# Single changes to a helical minibinder against a GLPGLI family protein

The target is a GLPGLI family protein from Chryseobacterium, possibly one domain of it, and the binder is a 67-residue minibinder.

Target sequence: MDSSKVIYHEVLNVSKDFSVYTKLGAKDTLNSRKQENVTEAYSPLHQGEEKLYKDFKTGKLYIDFSKEKTVIQDSLNIIPWKLENEYKDILGFKAQKATAEFRKNLWTVWFTKDLPYFDGPWKLNSLPGLILEAQSMEGHMIYKVIKISNKDASAIEKEKKELRGILDAKKIVSAQENSLLEKKKRSEIVAYLRIRQDQVQQSVPADQKNEKAAGMQMFNKKMEEEKKIKSKTKKLVIESFE

Starting design: MRDFINGNPELSKEMRELLKILAEAYEQEAEAIFSESGDEEELKELGEEYIREAREILGLDPEDDDE

Co-folded model of the target and the binder:
Amino acid sequence: MDSSKVIYHEVLNVSKDFSVYTKLGAKDTLNSRKQENVTEAYSPLHQGEEKLYKDFKTGKLYIDFSKEKTVIQDSLNIIPWKLENEYKDILGFKAQKATAEFRKNLWTVWFTKDLPYFDGPWKLNSLPGLILEAQSMEGHMIYKVIKISNKDASAIEKEKKELRGILDAKKIVSAQENSLLEKKKRSEIVAYLRIRQDQVQQSVPADQKNEKAAGMQMFNKKMEEEKKIKSKTKKLVIESFE
Amino acid sequence: MRDFINGNPELSKEMRELLKILAEAYEQEAEAIFSESGDEEELKELGEEYIREAREILGLDPEDDDE
């Protein structure tokens, strides 16, 4: 196993006409602790729990960060899967291999007709069966199911109600509009951090030139380490509702 | 990733917090690139932008590359 892999645990709640993909967050990240800190006003580009809603009746996809004031709307695209004549067992389900290009990446997935949903993790969909495993061509994104369970239908109805509340309360933006908002947020974060650094420097009498050089060296090294991350593995819990 | 920045004894608490906030913003944007394309050139360009932003925050000359 490559030492540059990062593993996340995520949940897909599935029904015939609607699904929710929820990121649970890494257990050891400072992001979940920082959301309760006084520095919350200076937090990164998106705050709160990320959920991706698929509405199969309307063909819409929504991405919500629970503490943001906007919700992102996108379209569910039909993915032109090529079905392969290759099968394997995944958690007792007979799964078939399929491949397609989607979002400029070549995807290999394994889906099972035993769970007859046209759904999958993240934005993946459009197969006559539930996607249980997926991998991008370079291995940058890997999705692997670790548990499948049936759940009370009331849980999916709660999520539908939550989405309706989100769409009523938040400004709906396109993916393109969101990208522009993120760029503006980054500029605002940088401007704020510069003011904060200037204030610290005014209150500290010592020469900070060596500290600044050390800080840049560590930041450069951190950026080089992030470039070497070769894959991100998502361990899936799938909850189906009939 | 934050452990590397937080564990450097030469950095003040204030500087570590500034760099950590910027690194967290980078992580969010990089995750989007990993999800959509995994494009190494896009990731490189994003990293270079964040390095320039860090230099601006610290008040360092944008032309002061370590070359």

The binder's two helices lie against a largely helical face of the target, including Leu193, Met216 and Phe219. The turn between them reaches toward the target's Trp122 and His140. All structures and effects here come from computation, and none from experiment. Each design makes one change to the parent sequence, the best found up to that point.

## 1. A54F

The A54F variant looks like a worse binder than the parent sequence in the prediction. Ala54, on binder helix 2, sits against the target's Met216 and Phe219. Phenylalanine keeps only the Phe219 contact, the pose shifts, and the binder's Ser12 loses its hydrogen bonds to the target's Glu211. The ring is probably too bulky for this space, so Ala54 stays.

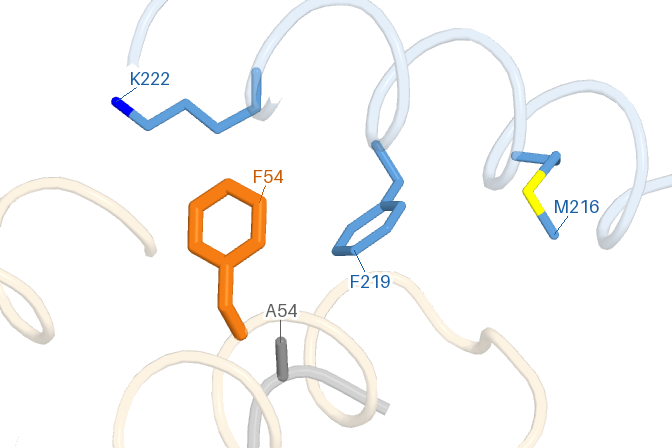
A54F beside target Met216, Phe219 and Lys222, with the old side chain gray, the new one orange and target residues blue. In every panel, a dashed line is a polar contact in that particular model; the text follows the consensus of the predictions, so the two can differ.

## 2. F34S

For the F34S variant, the predicted strength of binding shrinks sharply. Phe34, late in binder helix 1, rests on the target's His140, Ile229 and Lys232. With serine, the binder cannot be placed reliably. So short a side chain may be unable to reach this patch, and the change is dropped.

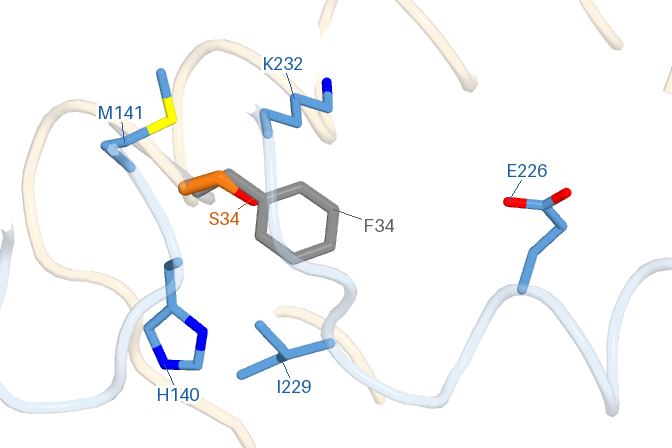
F34S near target His140, Met141, Ile229 and Lys232.

## 3. E29Q

With E29Q, modelled binding to the target drops steeply. Glu29, on binder helix 1, touches the target's Leu45 and forms a salt bridge with Arg186, despite the like charge of Glu182 nearby. The variant has no dependable pose. Glutamine is similar in size but neutral, which suggests that the charge matters. Glu29 is retained.

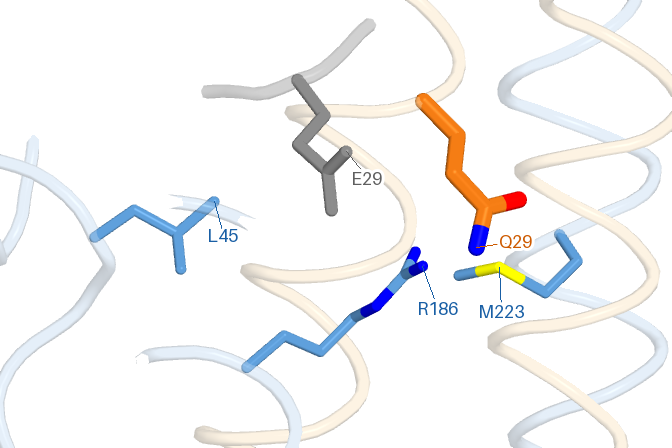
E29Q overlaid on the parent pose, with target Leu45, Arg186 and Met223.

## 4. L18N

Grafting L18N onto the parent sequence greatly loosens its predicted grip. Leu18, on binder helix 1, nestles against the target's Leu193, Arg196 and Gln197, and no clear binding mode emerges without it. Asparagine is polar and a poor helix former, so both packing and helix stability may suffer. Leucine stays.

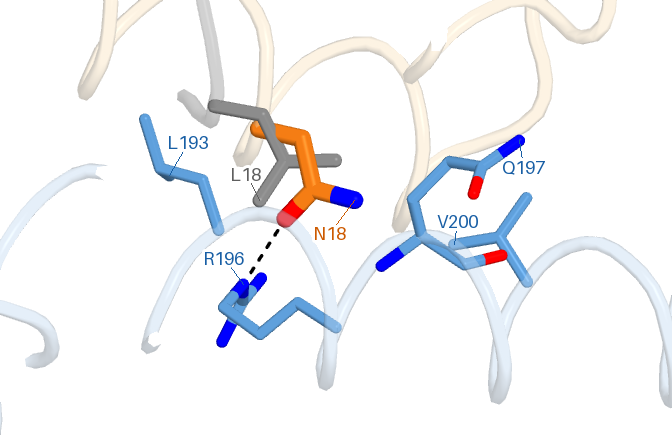
L18N among target Leu193, Arg196, Gln197 and Val200.

## 5. E14L

The E14L variant is predicted to be a worse binder than the parent sequence. Glu14, early in binder helix 1, touches the target's Val200. Leucine keeps that contact and adds Arg196, but the binder's Leu11 and Gln28 lose contacts elsewhere. The local packing does not explain the decline, and the change is set aside.

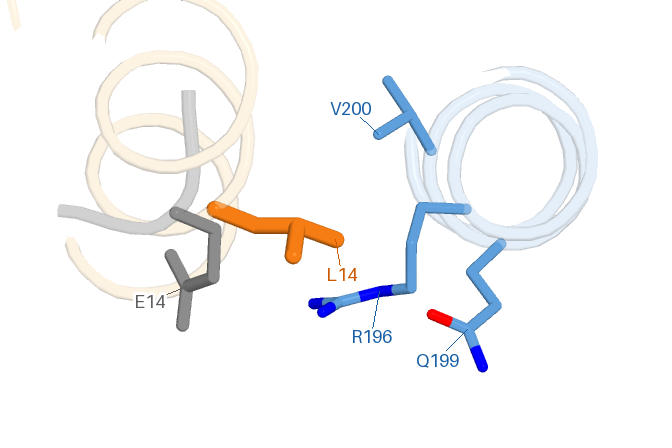
E14L next to target Arg196, Gln199 and Val200.

## 6. Q28M

For the Q28M variant, the computed strength of binding shrinks. Gln28, on binder helix 1, lies along a target loop and hydrogen bonds to the backbone of Leu45 and His46. Methionine touches Pro44 and His46 but cannot donate those bonds, which likely accounts for the loss. Gln28 is kept.

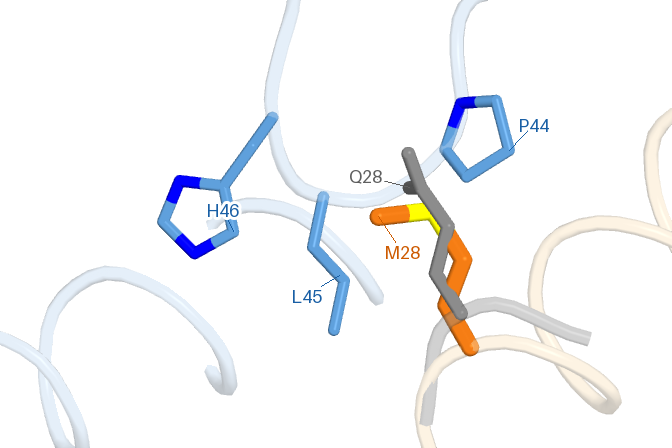
Q28M against target Pro44, Leu45 and His46.

## 7. L22K

On trying L22K, binding falls a long way, per the model. Leu22, midway along binder helix 1, presses against the target's Phe219. The lysine variant finds no trustworthy placement, plausibly because burying a charge in these hydrophobic surroundings is costly. The parent sequence stands.

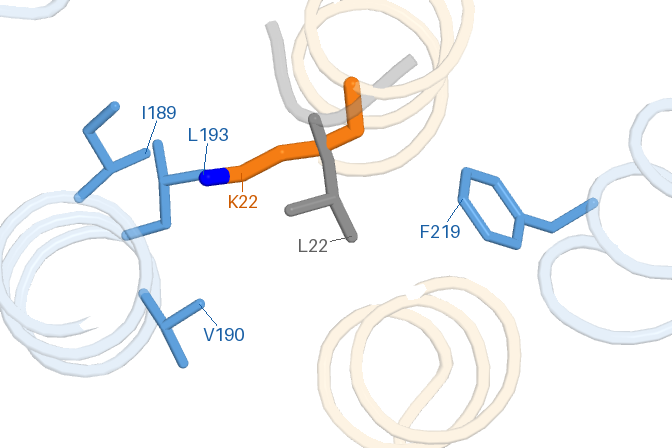
L22K overlaid on the parent pose, with target Ile189, Val190, Leu193 and Phe219.

## 8. E14H

Grafting E14H onto the parent sequence improves its predicted grip on the target. Like glutamate, histidine touches the target's Val200, and it adds a hydrogen bond to Gln197. The binder's Ile21 also picks up the target's Val38. Leucine offered packing alone at this position, so a ring that can both pack and hydrogen bond seems the better fit. This design becomes the parent sequence.

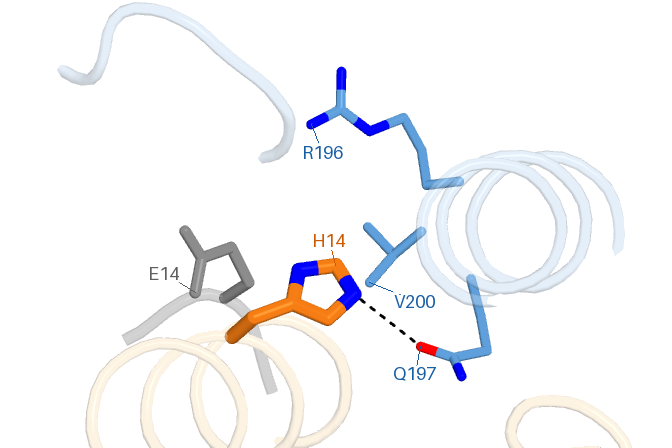
E14H beside target Arg196, Gln197 and Val200.

## 9. E36V

The E36V variant looks like a better binder than the parent sequence, as modelled. Glu36, near the end of binder helix 1, forms a salt bridge with the target's Lys123. Valine gives this up, settles against Ile63, Ile72 and Ala175, and hydrogen bonds to Lys123 through its own backbone. The pose shifts, and the binder's Gln28, Glu29 and Glu31 exchange some partners. Filling this nonpolar pocket appears to be worth more than the charge pair. E36V is carried forward alongside E14H.

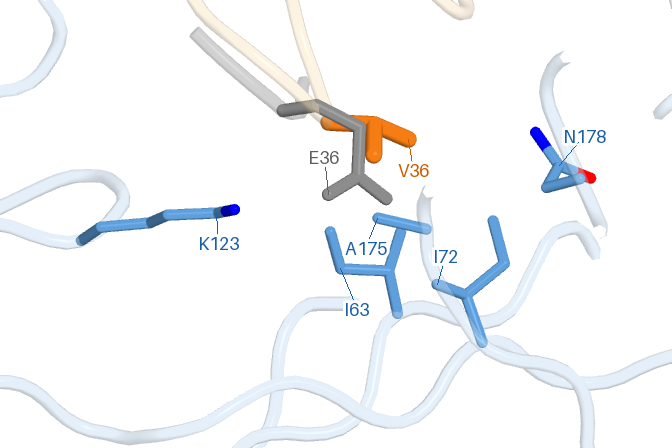
E36V with the earlier binder overlaid on the new pose, showing target Ile63, Ile72, Lys123, Ala175 and Asn178.

## 10. K20V

For the K20V variant, the predicted strength of binding persists. Lys20, on binder helix 1, only grazes the target's Met218. Valine makes fuller contact there, while the binder's His14 loses touch with the target's Arg196. The small gain and loss may cancel, and Lys20 remains.

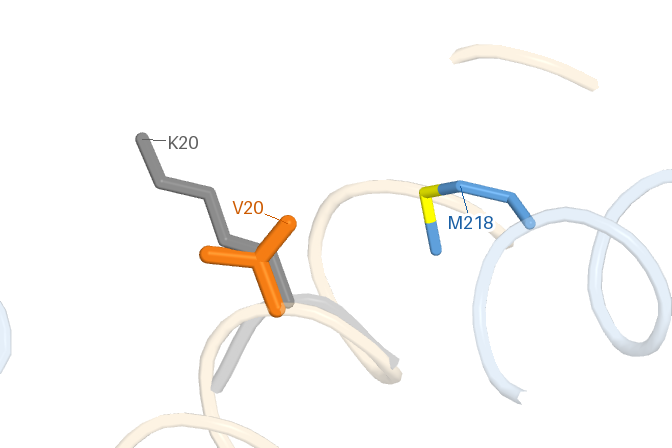
K20V next to target Met218.

## 11. E10H

With E10H, computed binding to the target drops sharply. Glu10, at the start of binder helix 1, has no consistent contact with the target, yet the variant cannot be positioned with any certainty. The contacts do not explain this. Acidic residues often stabilize the start of a helix, which is one possible reason. Glu10 stays.

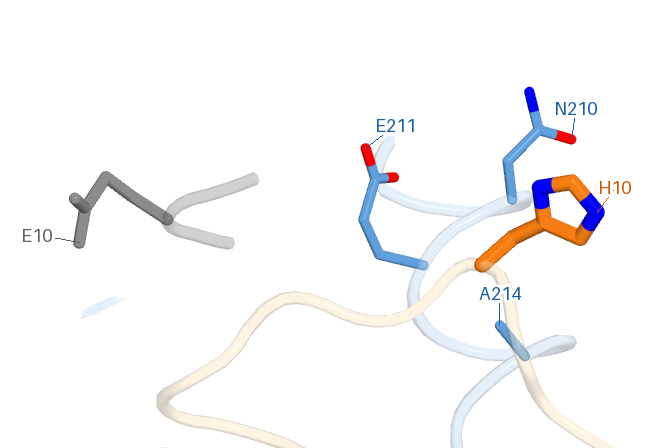
E10H overlaid on the parent pose, near target Asn210, Glu211 and Ala214.

## 12. E53N

Grafting E53N onto the parent sequence leaves its modelled grip essentially unchanged. Glu53, on binder helix 2, touches the target's Val190 and pairs with Arg194. Asparagine keeps the first contact and loses the salt bridge. The binder's Glu56 also pairs with Arg194, which may make this bridge dispensable. The change is not adopted.

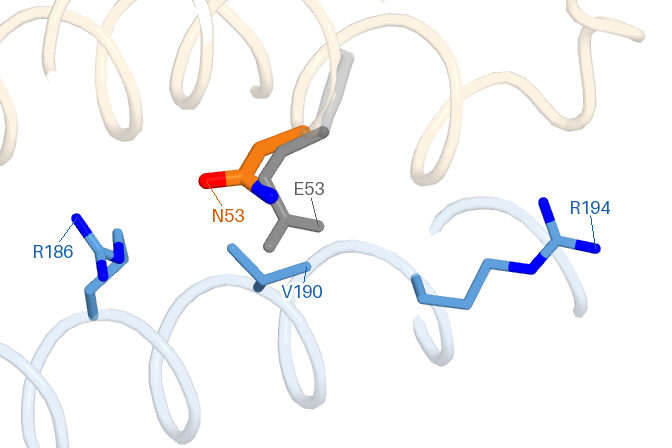
E53N beside target Arg186, Val190 and Arg194.

## 13. A54M

The A54M variant looks like a much worse binder than the parent sequence in the model. Ala54 still fits against the target's Met216 and Phe219, and methionine leaves no credible pose. Both a rigid ring and a flexible chain have now fared worse here, pointing to a lack of room. Alanine is kept.

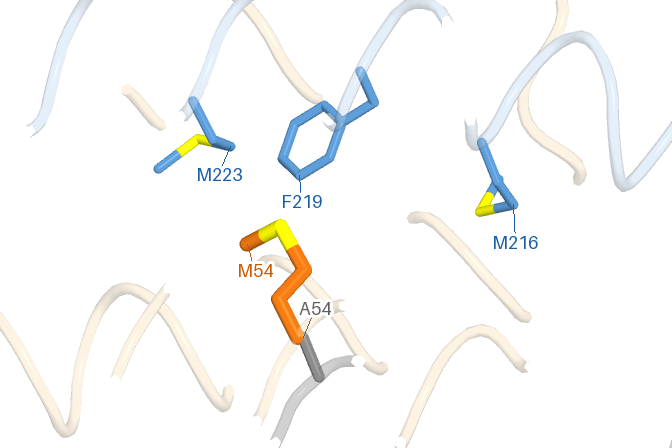
A54M among target Met216, Phe219 and Met223.

## 14. F34Q

For the F34Q variant, the expected strength of binding holds. In the current pose, the binder's Phe34 leans on the target's Met141. Glutamine instead hydrogen bonds to the backbone of Lys230, while the binder's Glu40 loses a bond to the target's His140. An aromatic ring therefore seems optional here. Glutamine's longer reach may separate it from serine, although serine was tried in a different parent and pose. Phe34 remains.

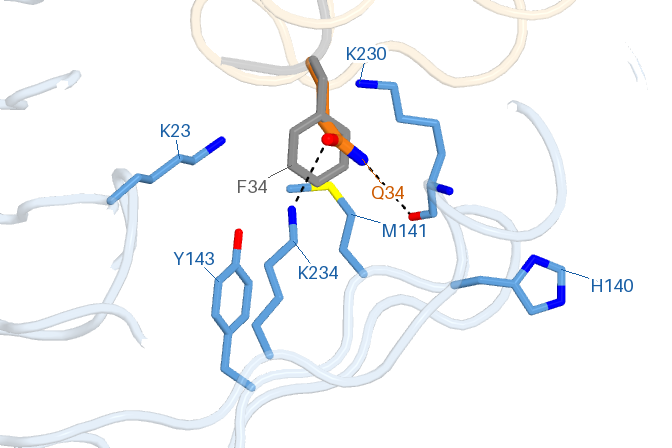
F34Q near target His140, Met141, Tyr143 and Lys230.

## 15. A23L

On trying A23L, binding holds steady, per the model. Ala23, on binder helix 1, touches the target's Phe219 and Lys222, and leucine meets the same two residues. Farther along, the binder's Ser35 gains a contact with the target's Phe65. There seems to be room for a larger side chain but little reward, so Ala23 stays.

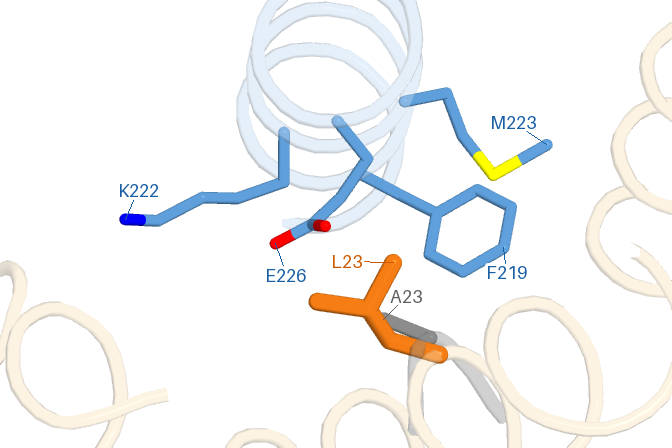
A23L against target Phe219, Lys222, Met223 and Glu226.

## 16. L58P

Grafting L58P onto the parent sequence severely loosens its predicted grip. Leu58, at the end of binder helix 2, lies against the target's Lys212 and Met216 and hydrogen bonds to Lys212 through its backbone. The proline variant has no well-defined pose. Proline probably distorts the helix end as well as removing leucine's packing, and it is not kept.

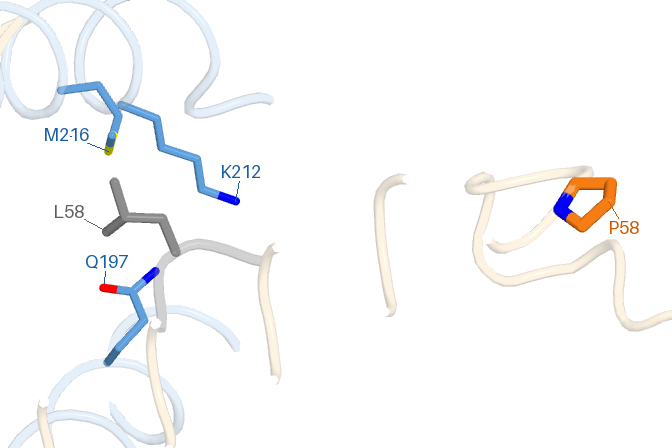
L58P overlaid on the parent pose, with target Gln197, Lys212 and Met216.

## The resulting design

The best design overall carries E14H and E36V. It is predicted to bind far better than the starting design, and its interface is modelled with confidence.

Final sequence: MRDFINGNPELSKHMRELLKILAEAYEQEAEAIFSVSGDEEELKELGEEYIREAREILGLDPEDDDE

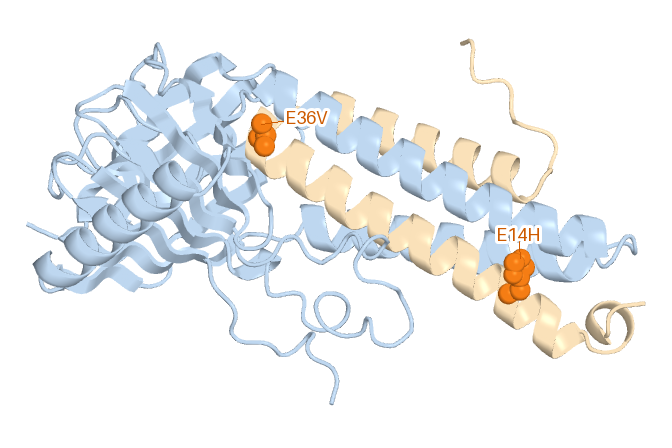
The whole final complex, with the target pale blue, the binder pale orange and the side chains that differ from the start as orange spheres.

## What this target wants from a binder

The predictions favor a hydrophobic core against the target's Leu193, Met216 and Phe219, supplied by leucines at binder positions 18, 22 and 58 and a small alanine at 54. Toward one end of helix 1, they favor histidine at 14, which packs and hydrogen bonds to the target's Gln197. At the other end, they favor a compact nonpolar residue, valine at 36, in the pocket of the target's Ile63, Ile72 and Ala175.

Among the binder's polar residues, the predictions favor keeping Glu29 opposite the target's Arg186, Gln28 as a hydrogen bonder, and Glu10 for reasons the contacts leave open. Binder positions 20, 23 and 53 tolerate the changes tried, and 34 accepts glutamine in the later pose. The changes predicted to do harm include polar or charged residues in the core, bulk at 54, proline at 58, serine at 34, leucine at 14 and removal of the charge at 29.